# Reading a nanobody interface one replacement at a time

The target is a bacterial nucleic acid-binding protein, possibly one domain of a longer chain. The binder is a nanobody, a single antibody domain that usually grips with three loops, CDR1, CDR2 and CDR3, held up by a framework. Both chains are numbered sequentially from their first residue, not by an antibody scheme.

Target sequence: MGTENVDRPAVADAGPLIHLHEVDALDQLGLFETLLVPKVVWQEATTAGRVPAAALRRLESVRQVDDPPAEQAVSFDLLDAGERACLRLCRHERIGLFLTDDLEAREAAQKEGIRPVGSLGIVLRANREGRLTKQTARRTLEALRDQSTLFVRPALVSRVIAKLKNG

Starting binder sequence: QVQLVESGGGLVQAGGSLRLSCAASGFTYDVWRMEWYRQAPGKEREGLALIYTDGHGTRYADSVKGRFTISRDNAKNTVYLQMNSLKPEDTAVYYCNVAELTEDGWILSYWGQGTQVTVSA

This is the structural model for those sequences.
């Protein structure tokens, strides 16, 4: 694994893959040294060409991995198969970072002590680590709000923009 | 000091109806989801119904679909559970849960104290 300052491996759900691709920011996933993508998530993200498989393969940090063994489902499950596979993978591999844009999945991760990070947070991290200038990060966050399929409250975007640093 | 107060529980005959209420107050942030759960003795707490405040609608567990209806009063931050065609298997403590979405995108949730529902044969 890498020597980056925060979380070396992460697990990605389809949402951030799709939304970052939609705004031409998929390469910002290079900020993670290793990014694991369960097979079910890979299939979801690449269905109907949402994210070209070639674009994912060009990212050296991204690794498609087998889905972990199924676990007993709860009676009222708000998560889809990809989200469940991601959380199982986090538990099985003891990975503390989960990339997701879904609020239900975010809450589930929080309850297990797994840190959820959405597309907005990924752009913010890229800015803080010097991969994006403030101007480029701002434009990317605005594109996530206005041009992508990400469902997000505009006020949250404004607050993330206010946290950007010059550099 | 978020406060959640459930009411409306009690004893009812099989086939009967009850309406539960949860009055919620004291939130700092936006309430985004309100839910009902139940827990029978010796069983895990199970989710029954939820309602989103942002227009995404409602969801129901299969065990109560068609019999239970969740609704809310937006002006009062009150959520309701209308329970029809009650069965002895519905006997449980019923809890409301309310989730806030913070300014930083973190989810905070709160539980009520619960209200007992007992359905006799």
């Amino acid at each position: 694994m890498g020597t980056e300052n925060v979380d070396r491996p992460a697990v990605a759900d389809a949402g951030p893959l799709i939304h970052l691709h939609e705004v031409d920011a998929l390469d910002q996933l290079g900020l993670f040294e290793t990014l694991l993508v369960p097979k079910v998530v890979w299939q979801e993200a690449t269905t109907a060409g949402r994210v070209p498989a070639a674009a994912l393969r060009r990212l050296e940090s991204v690794r498609q991995v087998d889905d972990p063994p199924a676990e007993q489902a709860v009676s009222f499950d708000l998560l889809d198969a990809g989200e469940r596979a991601c959380l199982r993978l986090c538990r099985h591999e003891r990975i503390g970072l989960f990339l997701t844009d879904d609020l239900e999945a975010r809450e589930a991760a929080q309850k297990e002590g797994i840190r959820p990070v959405g597309s907005l947070g990924i752009v913010l991290r890229a800015n803080r680590e010097g991969r994006l200038t403030k101007q480029t990060a701002r434009r990317t966050l605005e594109a996530l709000r206005d041009q992508s399929t990400l469902f997000v409250r505009p006020a949250l975007v404004s607050r993330v923009i206010a946290k950007l640093k010059n550099g | 000091q978020v406060q959640l107060v459930e009411s409306g529980g009690g004893l009812v005959q099989a086939g009967g109806s009850l309406r539960l209420s949860c009055a919620a107050s004291g939130f700092t942030y936006d309430v985004w989801r309100m839910e009902w759960y139940r827990q029978a003795p010796g069983k895990e707490r199970e989710g029954l119904a939820l309602i989103y405040t942002d227009g995404h609608g409602t969801r129901y567990a299969d065990s109560v679909k068609g019999r239970f209806t969740i609704s809310r009063d937006n002006a009062k931050n009150t959520v309701y559970l209308q329970m029809n065609s009650l069965k002895p298997e519905d006997t449980a403590v019923y809890y409301c849960n309310v989730a806030e979405l913070t300014e930083d995108g973190w989810i905070l949730s709160y539980w009520g104290q619960g209200t007992q529902v007992t359905v006799s044969a």

Every structure and binding outcome here is a computer prediction; nothing has been measured at the bench.

The site mixes greasy and charged surface. Target Leu78, Leu103, Phe151 and Leu156 offer hydrophobic patches. Around them lie target acids, including Asp77, Glu104 and Glu107, and target bases, including Arg106, Arg153, Arg159 and Lys163.

In the starting model, binder Asp30 and Arg33 in CDR1 form salt bridges with target Arg153 and with Glu104 and Glu107. Leu50 in CDR2 packs against target Phe76 and Leu78. CDR3 adds Leu101 and Ile107, both against target Leu103, and Asp104, paired with Lys163.

Each step tests one or two replacements on the baseline, the best design so far. They are carried forward only if binding is predicted to improve.

## Step 1: Glu46Gln and Gly47Met

The predicted outcome of Glu46Gln with Gly47Met for engagement of the target is a loss. Both framework positions sit at the edge of the interface, where Glu46 grazes target Ser75 and Gly47 grazes Ser75 and Phe76. The model finds no placement it trusts for the new pair. Methionine is much bulkier than glycine, which may disturb this edge, but the two effects can't be separated.

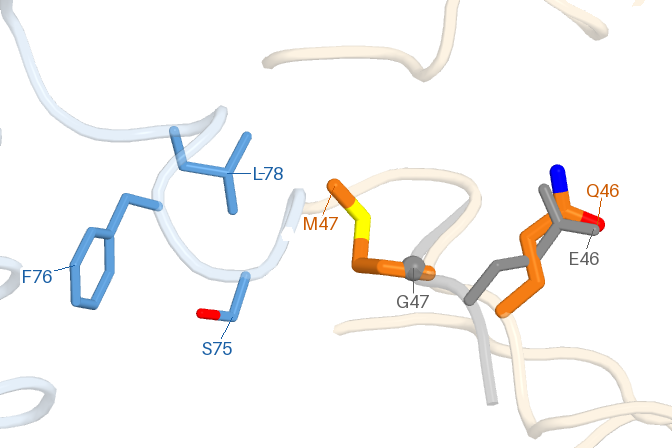
Close-up of Glu46Gln and Gly47Met near target Ser75, Phe76 and Leu78, with old side chains gray, new ones orange and target residues blue. Each close-up shows one of several predicted models, with close polar atoms joined by dashes; the description keeps to bonds found in a majority of the models.

## Step 2: Asp104Trp and Ile107Gln

Bottom line on Asp104Trp with Ile107Gln: much poorer predicted binding. Both are in CDR3. Asp104 pairs with target Lys163, while Ile107 packs on Leu103, Arg106 and Glu107 and its backbone hydrogen-bonds to Gln110. Tryptophan removes a negative charge and glutamine swaps a greasy side chain for a polar one. Either could hurt, and no reliable pose emerges to say which matters more.

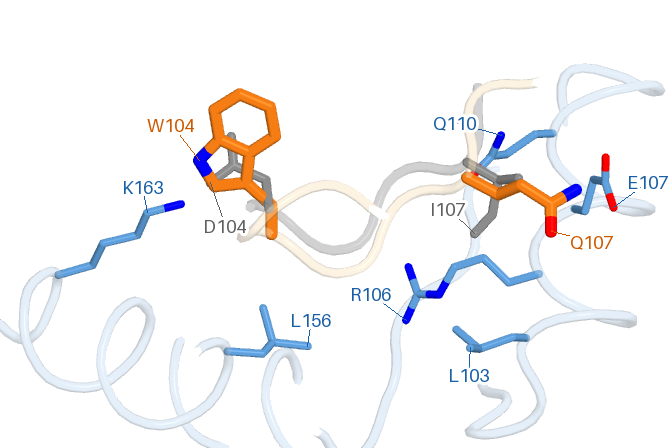
Asp104Trp and Ile107Gln laid onto the earlier design's pose, with target Leu103, Arg106, Glu107, Gln110, Leu156 and Lys163.

## Step 3: Glu46Ser and Glu103Gln

Computationally, the binder carrying Glu46Ser and Glu103Gln binds far less favorably than the baseline. Framework Glu46 only brushes target Ser75, whereas Glu103 in CDR3 packs on target Arg159. Glutamine is similar in size to glutamate but neutral, so a weaker attraction to Arg159 is a plausible part of the loss. The variant's own pose is too uncertain to confirm it.

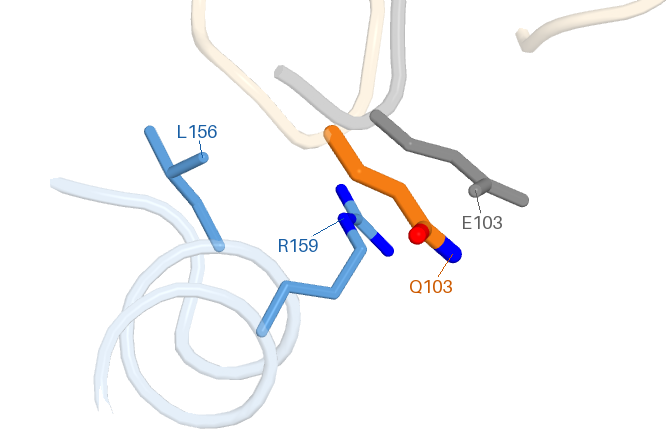
Glu103Gln laid onto the earlier design's pose, beside target Leu156 and Arg159.

## Step 4: Val31Asp

Against the baseline, Val31Asp likely loses on predicted binding. Val31 is in CDR1 and has no lasting contact with the target. Aspartate brings a negative charge to a region that includes target Arg153, which might have been expected to help. The model can't place the variant dependably, and the contacts leave the loss unexplained.

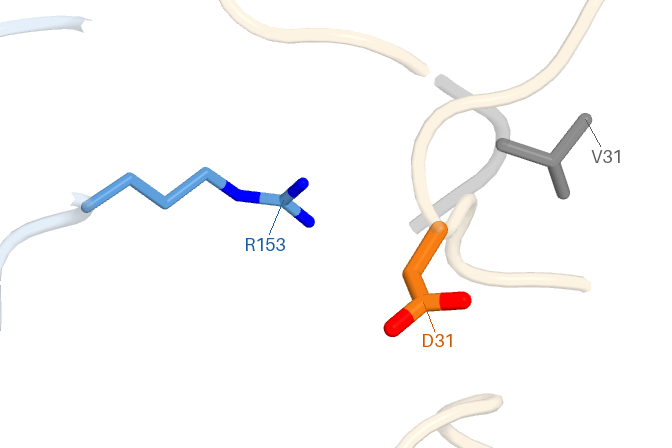
Val31Asp laid onto the earlier design's pose, with target Arg153.

## Step 5: Ile107His

The predicted outcome of Ile107His for engagement of the target is a large loss. This tests CDR3 position 107 alone. Isoleucine packs against target Leu103, Arg106 and Glu107; histidine is more polar and probably suits that contact less well. The modelled complex no longer settles into a dependable arrangement.

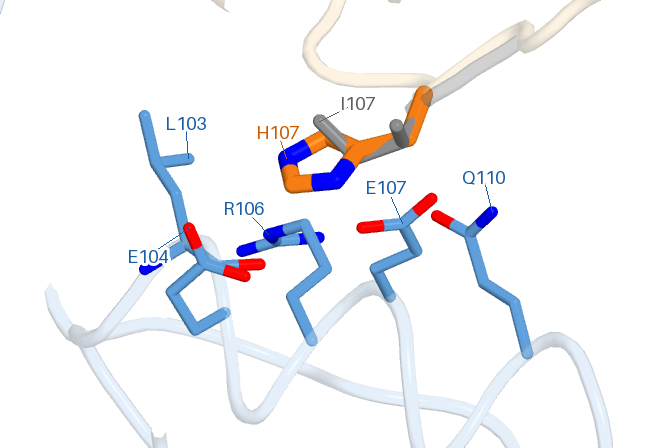
Ile107His laid onto the earlier design's pose, with target Leu103, Glu104, Arg106, Glu107 and Gln110.

## Step 6: Trp106Phe and Ile107Val

Bottom line on Trp106Phe with Ile107Val: much poorer predicted binding. These CDR3 neighbors keep their hydrophobic character but shrink. Trp106 packs on target Gln110 and Pro116, and Ile107 on Leu103, Arg106 and Glu107. Lost contact area is a reasonable inference, though the pair doesn't show which position is responsible, and the pose is unreliable.

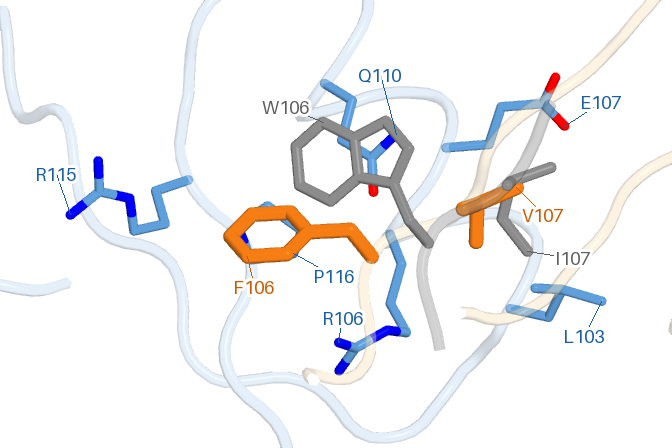
Close-up of Trp106Phe and Ile107Val around target Leu103, Arg106, Glu107, Gln110, Arg115 and Pro116.

## Step 7: Asp30Thr and Ile107Tyr

Computationally, the binder carrying Asp30Thr and Ile107Tyr binds far less favorably than the baseline. In CDR1, Asp30 forms a salt bridge with target Arg153, which neutral threonine cannot replace. In CDR3, tyrosine puts a larger, partly polar ring where isoleucine packs. Both changes could contribute, and the model offers no trustworthy pose to divide the blame.

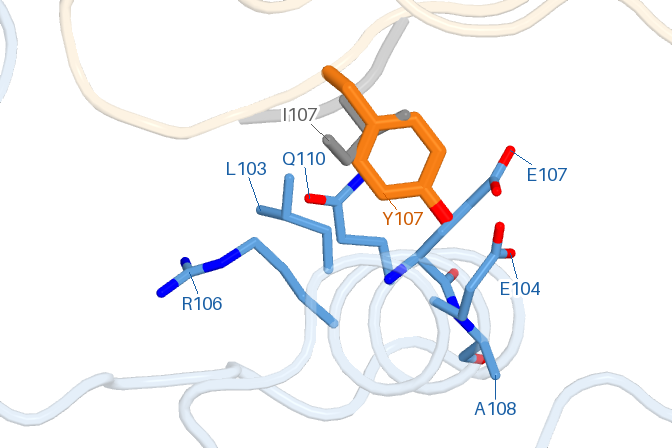
Ile107Tyr laid onto the earlier design's pose, with target Leu103, Glu104, Arg106, Glu107, Ala108 and Gln110.

## Step 8: Gly105Tyr and Ile107Tyr

Against the baseline, Gly105Tyr with Ile107Tyr likely loses heavily on predicted binding. Gly105, in CDR3, lightly touches target Arg106, Gln110 and Leu156, two positions before the well-packed Ile107. Two large rings replace a residue with no side chain and a compact greasy one, so crowding is a fair guess. The variant's placement stays unresolved.

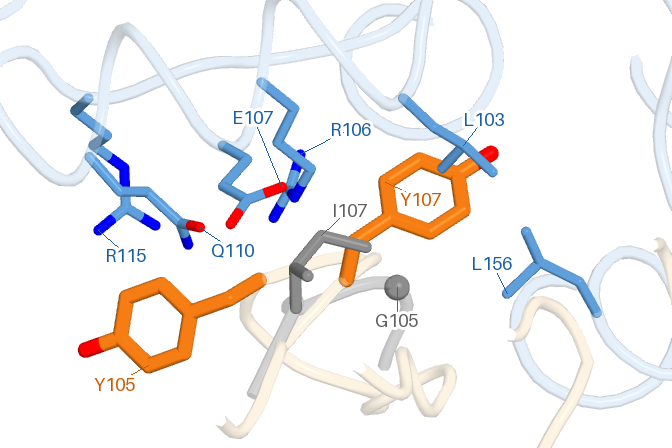
Close-up of Gly105Tyr and Ile107Tyr near target Leu103, Arg106, Glu107, Gln110, Arg115 and Leu156.

## Step 9: Trp106Arg

The predicted outcome of Trp106Arg for engagement of the target is a loss. Trp106 packs on target Gln110 and Pro116 from CDR3. Arginine gives up the aromatic surface and adds positive charge next to a CDR3 residue that already touches target Arg106, so repulsion may play a part. Without a confident pose, that remains tentative.

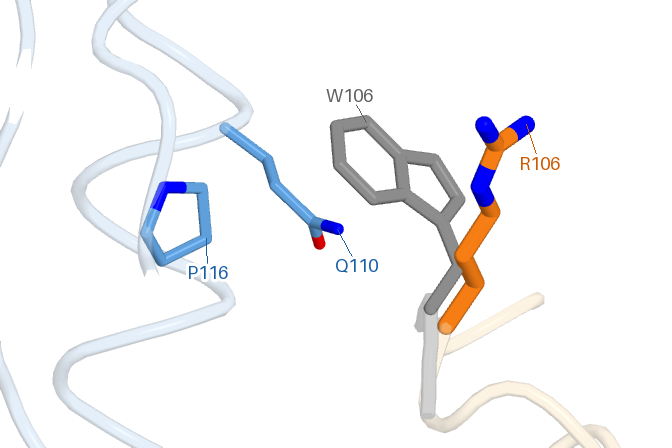
Close-up of Trp106Arg beside target Gln110 and Pro116.

## Step 10: Leu48Arg

Bottom line on Leu48Arg: improved predicted binding. Framework Leu48 makes only light contact with target Phe76, and the new arginine has no steady contact at all. The gain therefore isn't explained by the contacts. Arg48 joins the baseline, in which Glu103 now also forms a salt bridge with target Arg159.

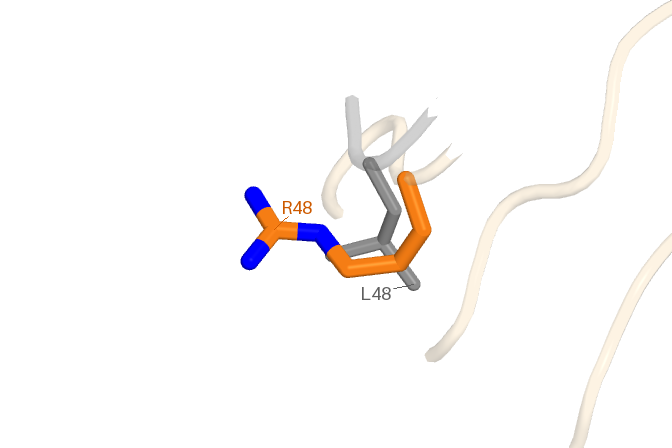
Close-up of Leu48Arg, with no target residue close enough to be drawn.

## Step 11: Asp54Gly and Glu103Gln

Computationally, the binder carrying Asp54Gly and Glu103Gln binds far less favorably than the baseline. Asp54 in CDR2 barely meets target Phe151, but Glu103 both packs on and pairs with Arg159. Glutamine cannot keep that salt bridge, a likely contributor. Glycine at 54 may matter too, and the complex has no dependable pose.

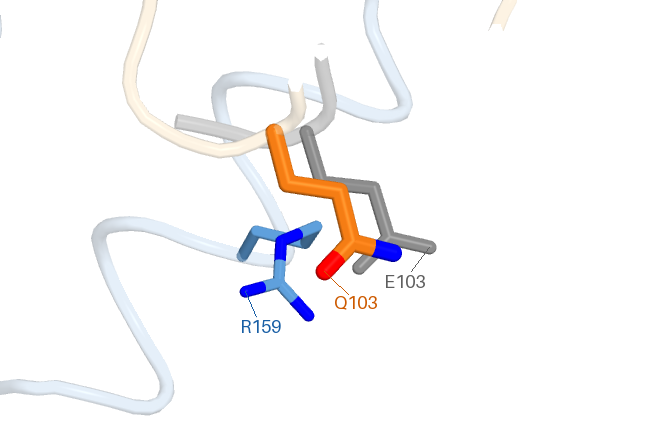
Glu103Gln laid onto the earlier design's pose, beside target Arg159.

## Step 12: Trp106Gln and Ser109Arg

Against the baseline, Trp106Gln with Ser109Arg likely wins on predicted binding. Gln106 loses the packing on target Gln110, while Arg109, also in CDR3, forms salt bridges with target Glu104 and Glu107, where serine only skimmed Glu107. Those opposite charges plausibly help, though the pair isn't separated. The binder also shifts: Trp32 moves from target Leu103 and Glu104 to Arg153, Arg33 packs on Leu103 and Phe151, and Asp30 loses its salt bridge. Both replacements enter the baseline.

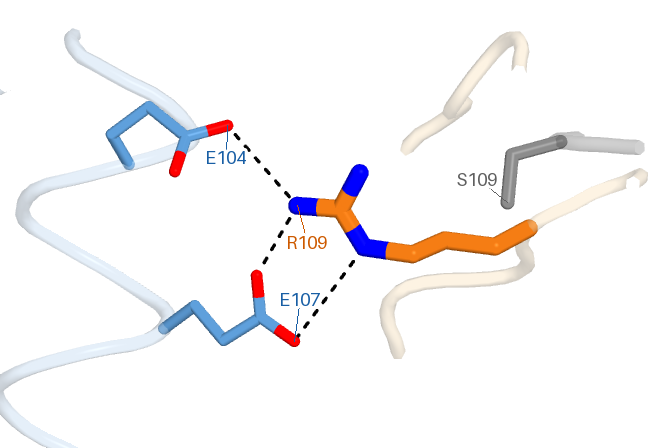
Ser109Arg near target Glu104 and Glu107, with the old binder laid onto the new pose.

## Step 13: Leu50Pro

The predicted outcome of Leu50Pro for engagement of the target is a large loss. Leu50, in CDR2, packs on target Leu78; proline makes no steady contact. The smaller side chain probably fills that greasy spot less well. Arg48 packs on Leu78 instead but gives up its salt bridge with Asp77, and Arg33 leaves Phe151. New packing by Trp32 on target Val152 and Pro154 doesn't make up for this in the prediction.

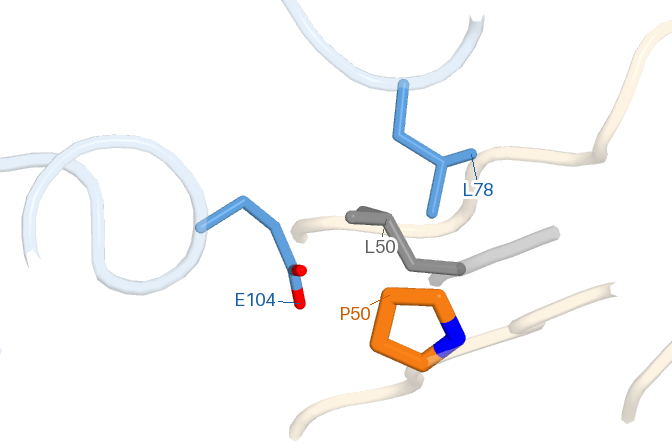
Close-up of Leu50Pro with target Leu78 and Glu104.

## Step 14: Thr53Pro and Ala99Leu

Bottom line on Thr53Pro with Ala99Leu: improved predicted binding. In CDR2, threonine has no steady contact, while Pro53 packs on target Phe151. In CDR3, Ala99 only grazes Leu103, while Leu99 packs on Leu103 and Glu104. More hydrophobic surface against the target is the likely benefit, shared between the two. It outweighs lost contacts from Asp54 to Phe151 and from the His56 side chain to the backbone of Thr149. Pro53 and Leu99 are kept.

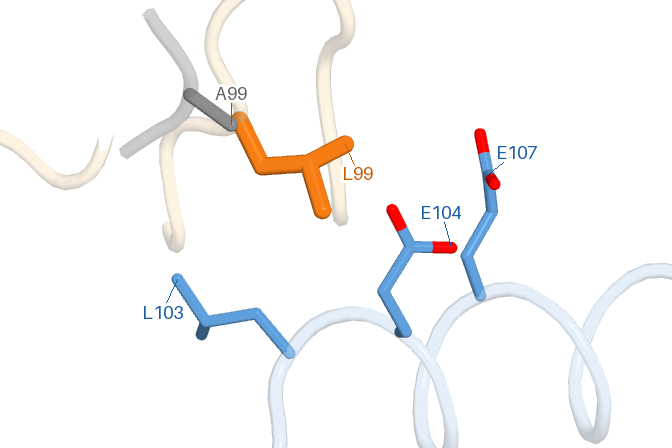
Close-up of Ala99Leu with target Leu103, Glu104 and Glu107.

## Step 15: Pro53Trp and Gly105Tyr

Computationally, the binder carrying Pro53Trp and Gly105Tyr binds far less favorably than the baseline. Trp53 loses the CDR2 packing on target Phe151. Tyr105 packs on Leu103, Arg153 and Leu156, but the backbone hydrogen bonds from position 105 to Arg106 and Gln110 disappear. The binder shifts, and Arg33 trades its salt bridge with Asp102 for one with Glu104. Bulk at either position may force this move; the pair can't say which.

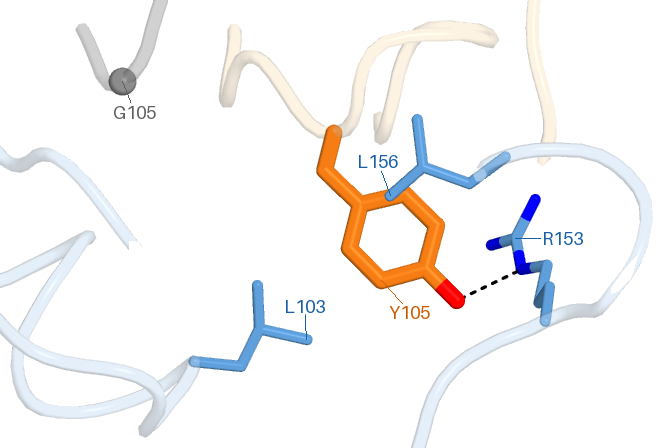
Gly105Tyr near target Leu103, Arg153 and Leu156, with the old binder laid onto the new pose.

## Step 16: Gly47Val and Leu101Gln

Against the baseline, Gly47Val with Leu101Gln likely loses heavily on predicted binding. Framework Gly47 skims target Asp77 and Leu78. Leu101, in CDR3, is more engaged, packing on Leu103, Arg106 and Leu156. A polar glutamine probably suits that greasy contact poorly, but valine's added bulk at 47 could also cost something. No firm pose is available to decide.

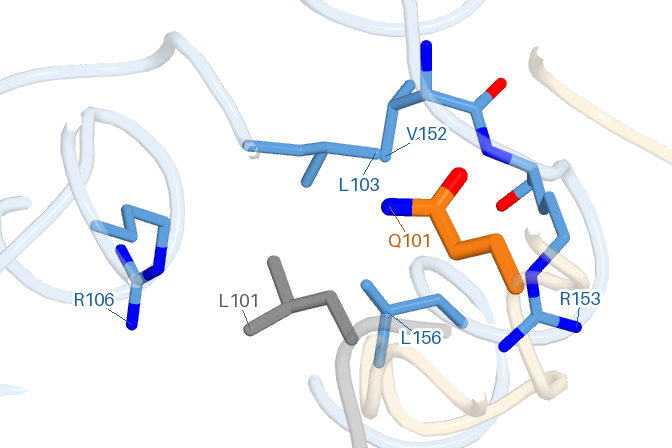
Leu101Gln laid onto the earlier design's pose, with target Leu103, Arg106, Val152, Arg153 and Leu156.

## Step 17: Arg48Leu

The predicted outcome of Arg48Leu for engagement of the target is no real change. This restores the original framework residue. Arg48 forms a salt bridge with target Asp77; leucine only touches Leu78 lightly. Arg33 gains packing on Leu103 and the Gly47 backbone gains a hydrogen bond to Asp77, while Glu35 loses packing on Glu104 and Glu100 its salt bridge with Arg153. These gains and losses may roughly cancel. Arg48 stays.

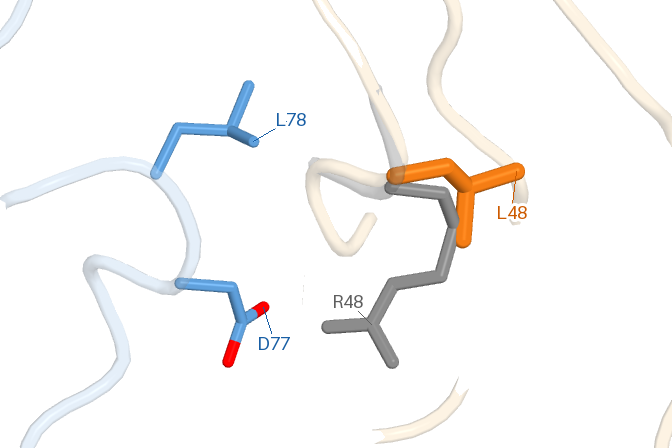
Close-up of Arg48Leu with target Asp77 and Leu78.

## Step 18: Val31Asp

Bottom line on Val31Asp: predicted binding essentially unaffected. On this later baseline, both the CDR1 valine and the aspartate only brush target Phe151 and Arg153, with aspartate also reaching Pro154. Arg33 gains packing on Leu103. So small a local change fits a tie, though it doesn't explain the loss in Step 4. Val31 stays.

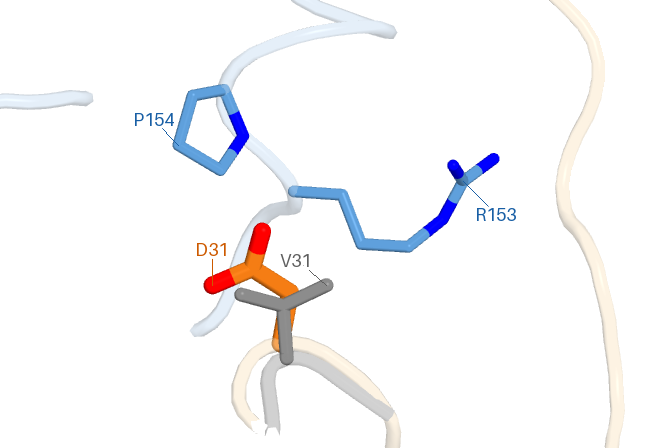
Close-up of Val31Asp with target Arg153 and Pro154.

## The best design

The overall best is the design from Step 14, carrying Leu48Arg, Thr53Pro, Ala99Leu, Trp106Gln and Ser109Arg. It is predicted to bind far better than the starting binder, with a confidently modelled interface.

Final binder sequence: QVQLVESGGGLVQAGGSLRLSCAASGFTYDVWRMEWYRQAPGKEREGRALIYPDGHGTRYADSVKGRFTISRDNAKNTVYLQMNSLKPEDTAVYYCNVLELTEDGQILRYWGQGTQVTVSA

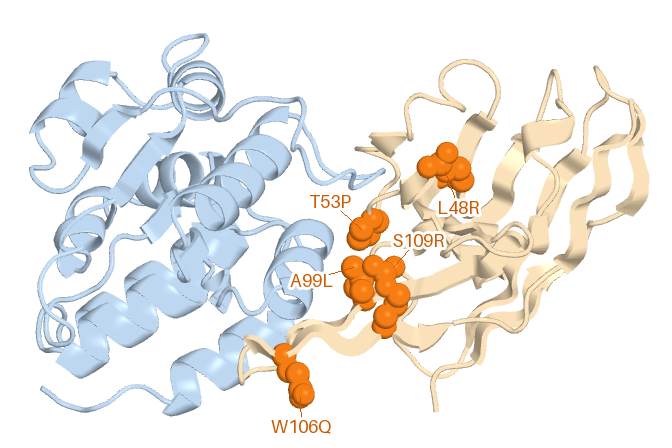
The whole final complex, with the target pale blue, the binder pale orange and the side chains that differ from the start shown as orange spheres.

## What this target wants from a binder

The predictions favor a greasy core in CDR3 and CDR2. Position 107 is the clearest case: isoleucine outperforms histidine on its own, and glutamine, valine and tyrosine also fare badly, though always with a partner. Leucine at 50 is favored over proline in a direct test. Leucine at 101 and 99, and proline at 53, look useful against Leu103 and Phe151, but were tested only in pairs.

Around that core, charges should match. Acids at 103 and 104 suit target Arg159 and Lys163; losing either charge coincides with a large predicted loss, always alongside another change. Arginine at 109 suits Glu104 and Glu107, with the credit shared with Gln106. In the final model, Arg33 and Arg59 also pair with target acids, among them Asp102, but neither was varied.

Small residues look wise at 47 and 105. Bulkier ones there accompany losses every time, though never alone. Position 106 doesn't seem to require an aromatic residue, since glutamine belongs to a successful pair, while arginine did worse on an earlier baseline. Positions 31 and 48 depend on context: each tolerates either residue tried in the final design, but not equally in earlier ones.

The predictions therefore advise against polar side chains in the greasy core, neutral ones facing Arg159 and Lys163, and large ones where glycine sits close to the target.